# Reading a minibinder's interface with YlqD

The target is the YlqD protein from Pectinatus, or possibly one domain of it: MDSITLQSPVTVKAKVTEKFKTDMLFNLKREIEKIDAEVSHIDKDMKQLLAEENNDMQRVSAMLQRMEEEKHKRLSYKENLNHKIADTEGLEIGAEVVQGTLQRLIEIKVGDMMPEIMNTELLVEDGKIIEMRA

The starting design is a 67-residue minibinder: PKELFYLPVGEDGKVYKLTLDLESEEQIKLLAFAGALLGSPFPTEDDVDAAKEALAKAGGSMEEVPQ

A model of the two together, with the target as the first chain:
Amino acid sequence: MDSITLQSPVTVKAKVTEKFKTDMLFNLKREIEKIDAEVSHIDKDMKQLLAEENNDMQRVSAMLQRMEEEKHKRLSYKENLNHKIADTEGLEIGAEVVQGTLQRLIEIKVGDMMPEIMNTELLVEDGKIIEMRA
Amino acid sequence: PKELFYLPVGEDGKVYKLTLDLESEEQIKLLAFAGALLGSPFPTEDDVDAAKEALAKAGGSMEEVPQ
């Protein structure tokens, strides 16, 4: 075996600009609107299920429980989005914010320097990668 | 240069393979957009399809990895 392939995390960071804050706030508010629509759809589906004539009450109860859980997850996510709005409003220009993590495949072999190939960060400013950190 | 990344989407363990040109501003903007959109715990198929179409239009790609 001459080499192996590993998944390595790539952290994506954003450098805060006025455009970043404006775009982020817009996207967060749109996401809340989408979540509100999904919750409304779940509520509608639960009402329809209850209106159907069905002799299998155990199955109906299990379906309602799953729908309530899905609704609760979305409401909790919405609360997190409201916190992110407040956090985004307070961001300083030039600060760095973690946006997420991607995975990439890397090939390693005997002699490679592990720390240099395992810790990658991408710093993005207004759609451009302005720095790559190993 | 084109680079290959993997992005988990949702809570179901679905993973998407992304091929991106890191010098393309359009693709990097879509990475941030796809990250925000697909970083949701509740992505819809329409959200995924929109991300796939936008990346393909910009010269990148997004493909589901078989489980």

The site spans strands and helices of the target. The binder's strand 1 pairs with the target through a backbone hydrogen bond from Tyr6 to target Gln103, while binder Phe5, Leu7 and Leu31 gather around target Leu102. On the binder's helix 1, Ile28 rests against target Val124, Gly127 and Ile129. Further along, a binder loop and helix 2 meet the target's helices.

All structures here are computed, as is every verdict on binding; nothing is measured. Each mutant is built on the current lead, the best design so far, and compared with it.

## Helix 1 and the binder's strands

Where does the L30A mutant land relative to the starting design? Far below it, in the prediction. Binder Leu30, on helix 1, has no lasting contact with the target, yet with alanine there is no reliable model of the complex. The larger side chain may support the binder's own structure in this sequence.

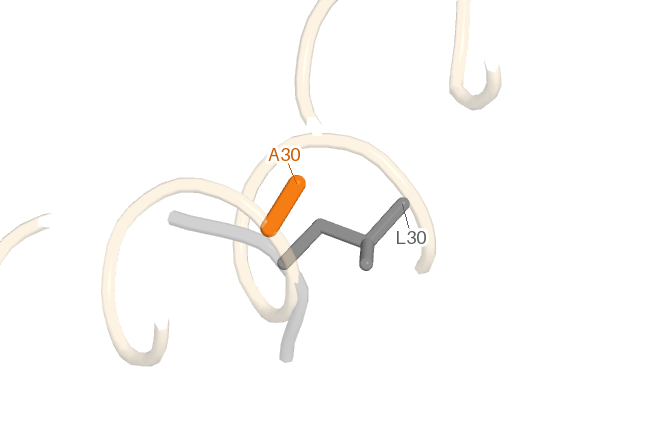
L30A, with the old side chain gray and the new one orange; target residues, blue in these close-ups, are too distant to appear here. Throughout, dashed lines are the polar contacts of just the one model drawn; only those that persist from model to model count as bonds in the text.

What is the predicted binding consequence of A36N? A steep decline. Binder Ala36, late in helix 1, makes no consistent contact, and asparagine leaves the binder's placement uncertain. The contacts do not explain this result.

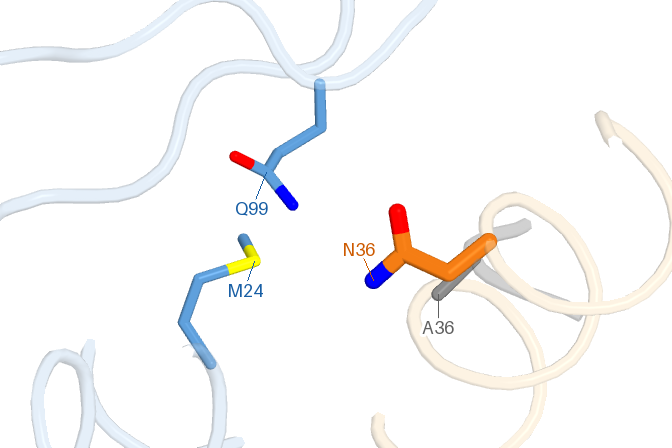
A36N, shown with target Met24 and Gln99.

Is L18I expected to enhance or reduce affinity? To reduce it sharply. Binder Leu18, on strand 2, only grazes target Leu102, and the mutant has no convincing docked position. Isoleucine branches closer to the backbone, which might disturb packing within the binder.

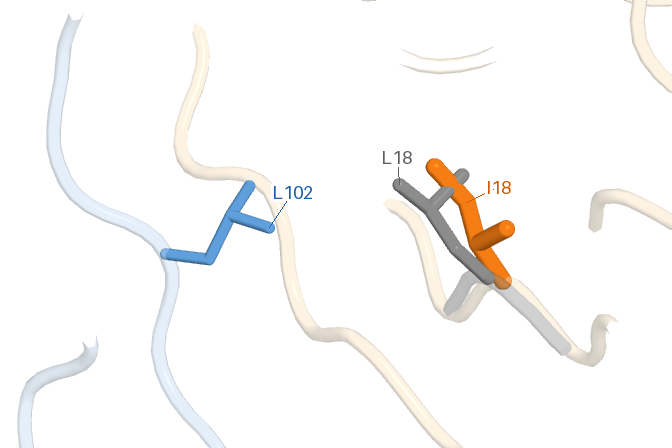
L18I near target Leu102, with the mutant laid onto the earlier design's pose.

Where does L31A land against the current lead, still the starting design? Far below it, as modelled. Binder Leu31 reaches from helix 1 to target Leu102, and with alanine no dependable complex emerges. A methyl group is probably too short to complete this hydrophobic cluster.

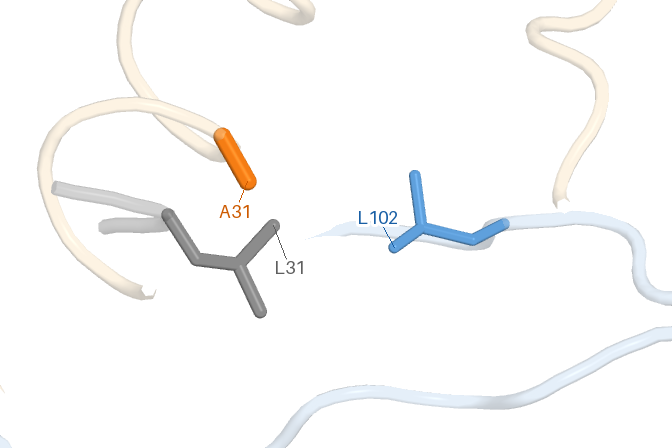
L31A beside target Leu102.

What does E25H do to predicted binding? It causes a large decline. Binder Glu25, early in helix 1, lies against target Lys128 and forms a salt bridge with it. Histidine is mostly uncharged, so losing that attraction may help explain why the mutant cannot be placed reliably.

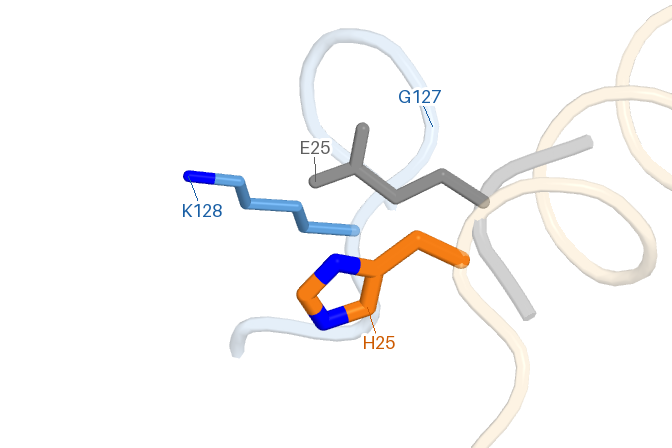
E25H with target Gly127 and Lys128.

Are L4F, E11D and E25D together expected to raise or lower affinity? To lower it greatly. Before the edits, binder Leu4 skims target Gln103 and Arg104, and the binder's loop residue Glu11 skims target Lys73. Afterwards the whole arrangement is uncertain. The shorter Asp25 might reach target Lys128 poorly, but no single edit can be blamed.

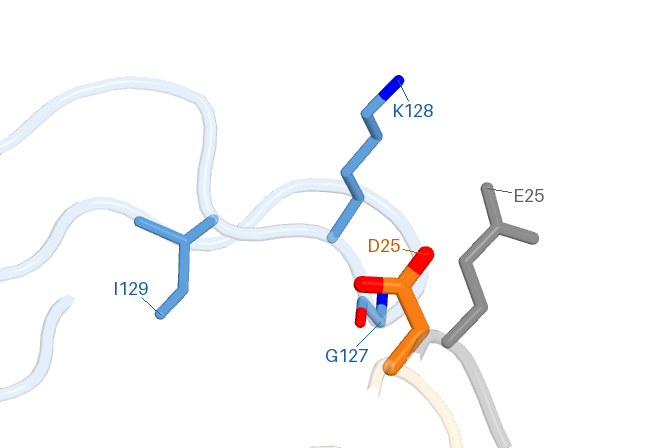
E25D with target Gly127, Lys128 and Ile129.

## Facing the target's strands

Where does G35L fall relative to the current lead? Above it, by prediction. Binder Gly35, on helix 1, has no side chain and no stable contact. Leucine reaches target Val12, Gln99, Gly100 and Leu102, plausibly burying exposed surface, and it also suits a helix better than glycine does. G35L is carried forward.

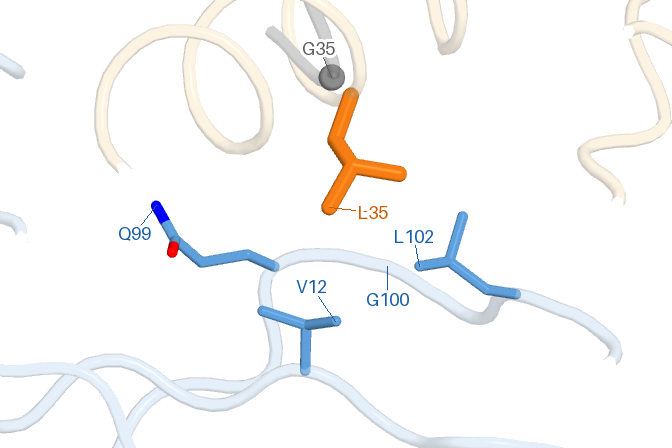
G35L among target Val12, Gln99, Gly100 and Leu102.

What is the computed effect of Y6V on binding? Decline. Valine keeps strand 1's backbone hydrogen bond to target Gln103 and still touches Leu105, but loses tyrosine's packing against Gln103. Binder Glu3 gains a salt bridge to target Arg104, and binder Leu4 gains packing and a backbone hydrogen bond with target Leu105. These apparently do not make up for the missing ring.

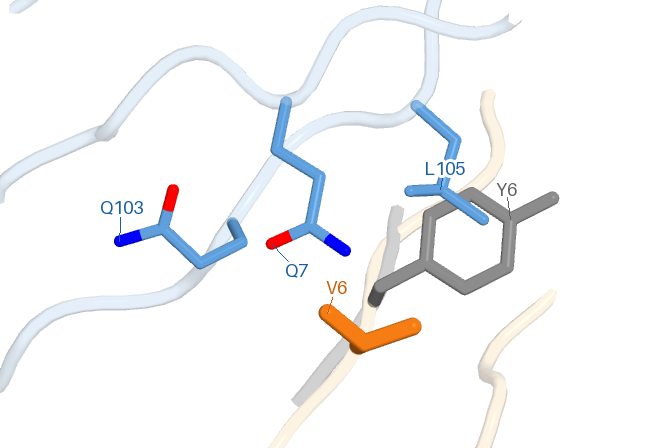
Y6V with target Gln7, Gln103 and Leu105.

Is L31F expected to strengthen or weaken binding? To weaken it severely. Binder Leu31's contact with target Leu102 gives way to a complex too uncertain to interpret. Since alanine also fares badly, this position seems to need a particular size and shape as well as hydrophobicity.

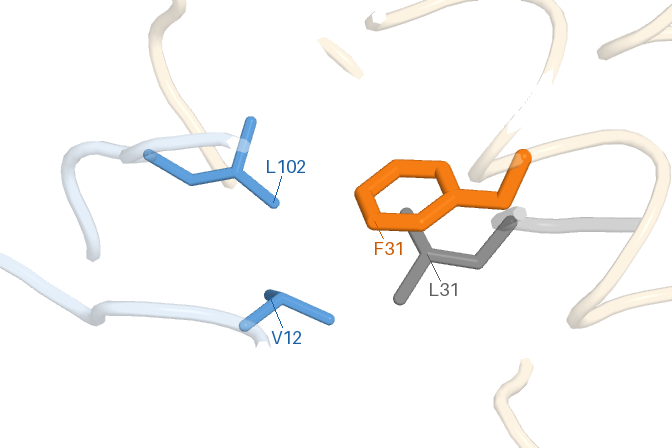
L31F beside target Val12 and Leu102.

Where does A32M rank against the current lead? Above it, as computed. Binder Ala32, on helix 1, just brushes target Gln99, whereas methionine lies across Val12, Gln99 and Val124. Binder Leu35 gives up its own contact with Gln99, but the long, flexible methionine appears to fill space between the target's valines. A32M joins G35L in the lead.

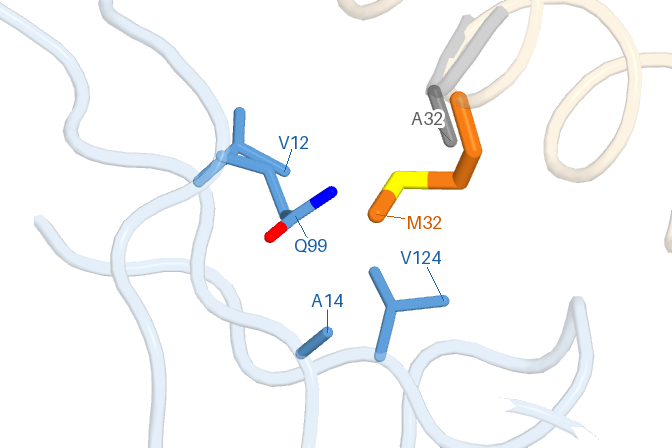
A32M among target Val12, Ala14, Gln99 and Val124.

## Along helix 1 and strand 1

What is the predicted consequence of A36N on this lead? Essentially none, and the edit is not kept. Where binder Ala36 has no regular partner, asparagine lightly touches target Met24 and Asn27. The same edit is very costly in the starting design, so the added packing from Leu35 and Met32 may make the interface more tolerant.

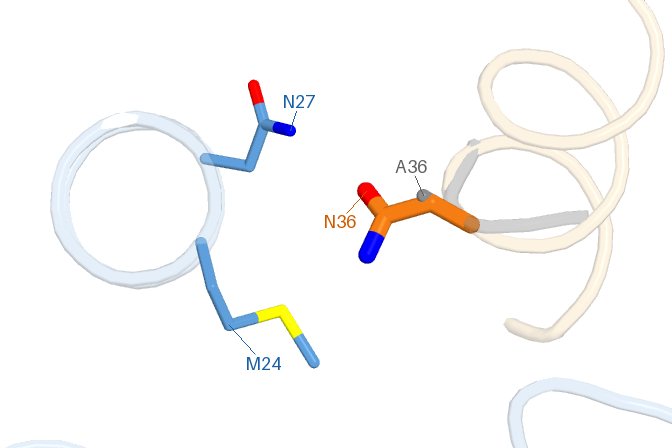
A36N with target Met24 and Asn27.

Is the combination of F5A, K29I and F33L expected to enhance or reduce affinity? To reduce it. Binder Phe5 covers target Val10, Leu102 and Arg104, while alanine retains only Leu102. On helix 1, Ile29 meets target Gly127 as lysine does, Leu33 gains a faint touch on target Asn27, and Leu35 loses target Gly100. Removing the Phe5 ring is a plausible cause, though it is not tested alone.

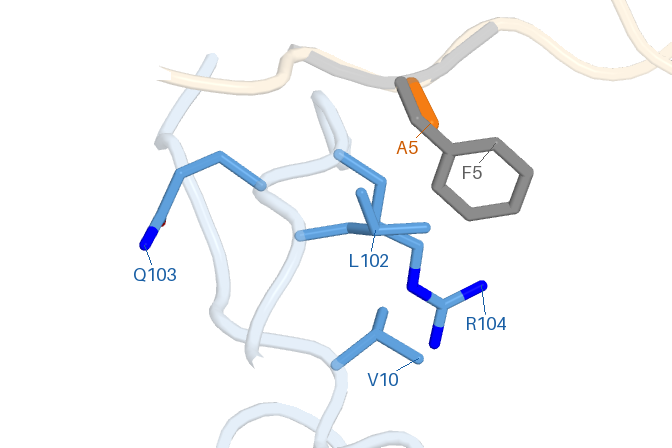
F5A with target Val10, Leu102, Gln103 and Arg104.

Where does L35Y land relative to the current lead? Far below it, in the prediction. Binder Leu35 now contacts target Val12 and Gly100. Tyrosine adds Gln99 and Leu102, but binder Phe5 loses target Val10. The bulky, polar-tipped ring may crowd the interface, so touching more of the target need not mean fitting it better.

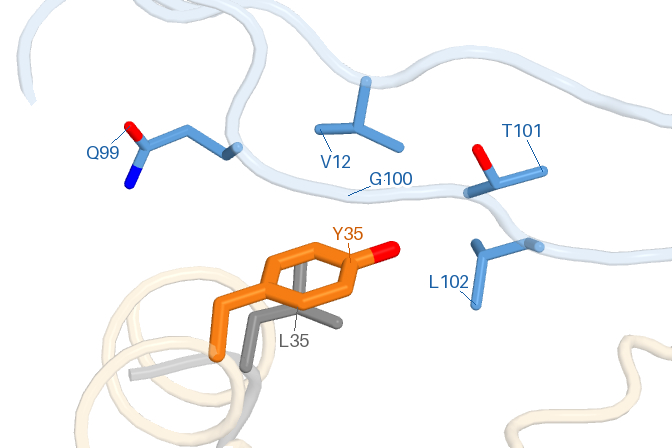
L35Y among target Val12, Gln99, Gly100, Thr101 and Leu102.

What change does L4E make to modelled binding? Next to none, so the lead stays. Binder Leu4, on strand 1, grazes target Arg104, and glutamate only grazes Gln103 and Arg104, forming no salt bridge. Binder Leu35 loses target Gly100 at no evident cost.

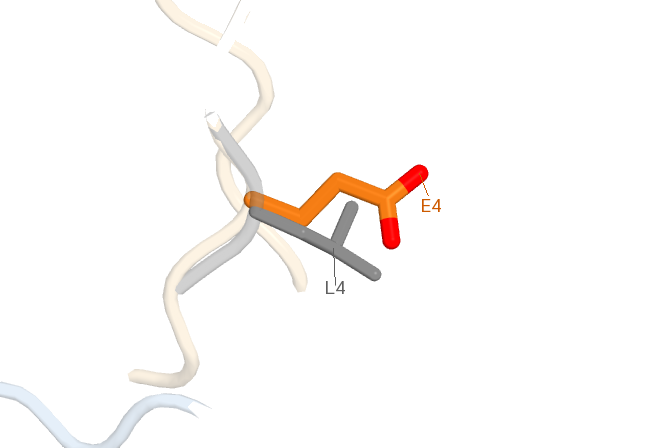
L4E, with no target residue near enough to draw.

Are L4E, L30A and A36Q together expected to raise or lower affinity? To raise it, and all three are carried forward. Binder Gln36 settles against target Asn27, a contact alanine lacks. Glu4 stays marginal near target Arg104, position 30 still has no lasting target contact, and Leu35 again loses target Gly100.

Glutamine's reach is a tempting explanation, since L4E alone is neutral, but no mutant isolates A36Q. Notice too that L30A, so damaging in the starting design, is accommodated here. An edit's effect can depend on the sequence around it.

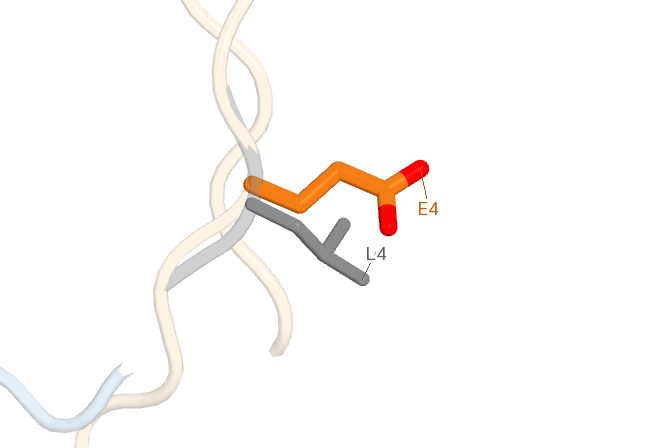
L4E in the combined mutant, with no target residue close enough to show.

Where does a mutant with F5R, I28Q and Q36R rank against this new lead? Far below it, by prediction. Binder Arg5 keeps target Leu102 and Arg104 but loses Val10, and brings positive charge close to Arg104. Binder Gln28 hydrogen-bonds to the backbone of target Ile129 and still leans on that residue, but gives up Val124 and Gly127.

Binder Arg36 adds a hydrogen bond to target Asn27, and Glu25 regains a salt bridge to target Lys128 that the lead lacks. Charge repulsion and lost hydrophobic packing probably outweigh these polar gains, although the edits cannot be separated.

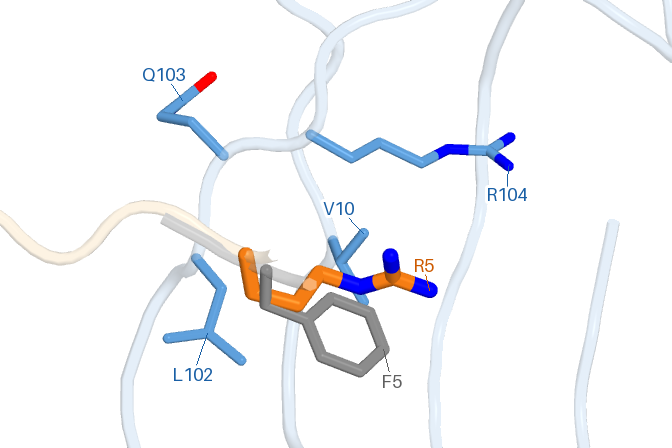
F5R with target Val10, Leu102, Gln103 and Arg104.

What effect does E4D have on predicted binding? Negligible. Binder Glu4 brushes target Arg104, and aspartate brushes both Gln103 and Arg104. This looks like a peripheral position where the acid's length matters little. The lead keeps Glu4.

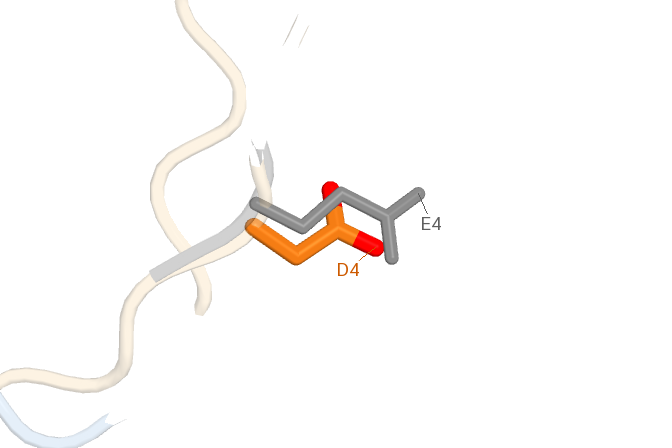
E4D, with no target residue within drawing distance.

## The loop beside the target's helices

Is S40P expected to enhance or reduce affinity? To reduce it. Binder Ser40 hydrogen-bonds to target Glu31, whereas proline has no donor and makes no consistent contact. Nearby, binder Phe42 loses target Arg74, suggesting that the rigid ring also shifts the loop. Serine stays.

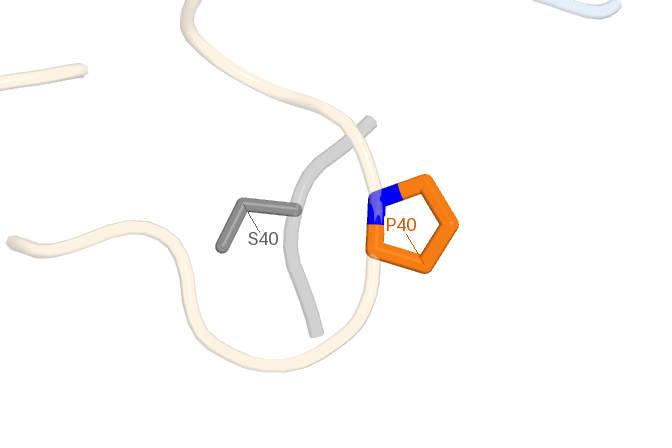
S40P, with the old binder laid onto the new pose and no target residue near enough to draw.

## What YlqD wants from a binder

The best design overall carries L4E, L30A, A32M, G35L and A36Q: PKEEFYLPVGEDGKVYKLTLDLESEEQIKALMFALQLLGSPFPTEDDVDAAKEALAKAGGSMEEVPQ

It ranks far above the starting design in predicted binding, and its interface is modelled with confidence.

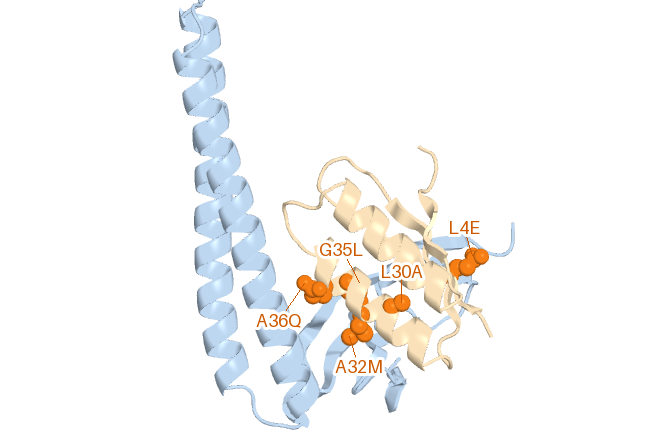
The whole final complex, with the target pale blue, the binder pale orange and side chains that differ from the start as orange spheres.

The predictions favor a paired strand backed by closely fitted hydrophobic side chains. On the binder's strand 1, that means aromatic Phe5 over target Val10, Leu102 and Arg104, Tyr6 along Gln103 and Leu105, and Leu7 against Leu102. Helix 1 does best with leucine at 31 against target Leu102, methionine at 32 spanning Val12, Gln99 and Val124, and leucine at 35 on Val12. Binder Leu22 and Ile28 extend this nonpolar surface to target Ile129.

Toward the target's helices, the favored design mixes polar and ring contacts. Binder Gln36 meets target Asn27, Ser40 donates a hydrogen bond to target Glu31, and Asp47 pairs with target Lys34. Binder Pro41 and Phe42 rest on target Tyr77, with Phe42 also reaching Ile35, Lys73 and Arg74. At the other edge, binder position 4 accepts leucine or either acid.

The predictions argue against alanine or phenylalanine at binder position 31, tyrosine at 35, valine at 6 and proline at 40, and, at least in the starting sequence, isoleucine at 18 or histidine at 25. With less certainty, because the edits come in groups, they also discourage removing the ring at 5, placing positive charge beside target Arg104, and making position 28 polar.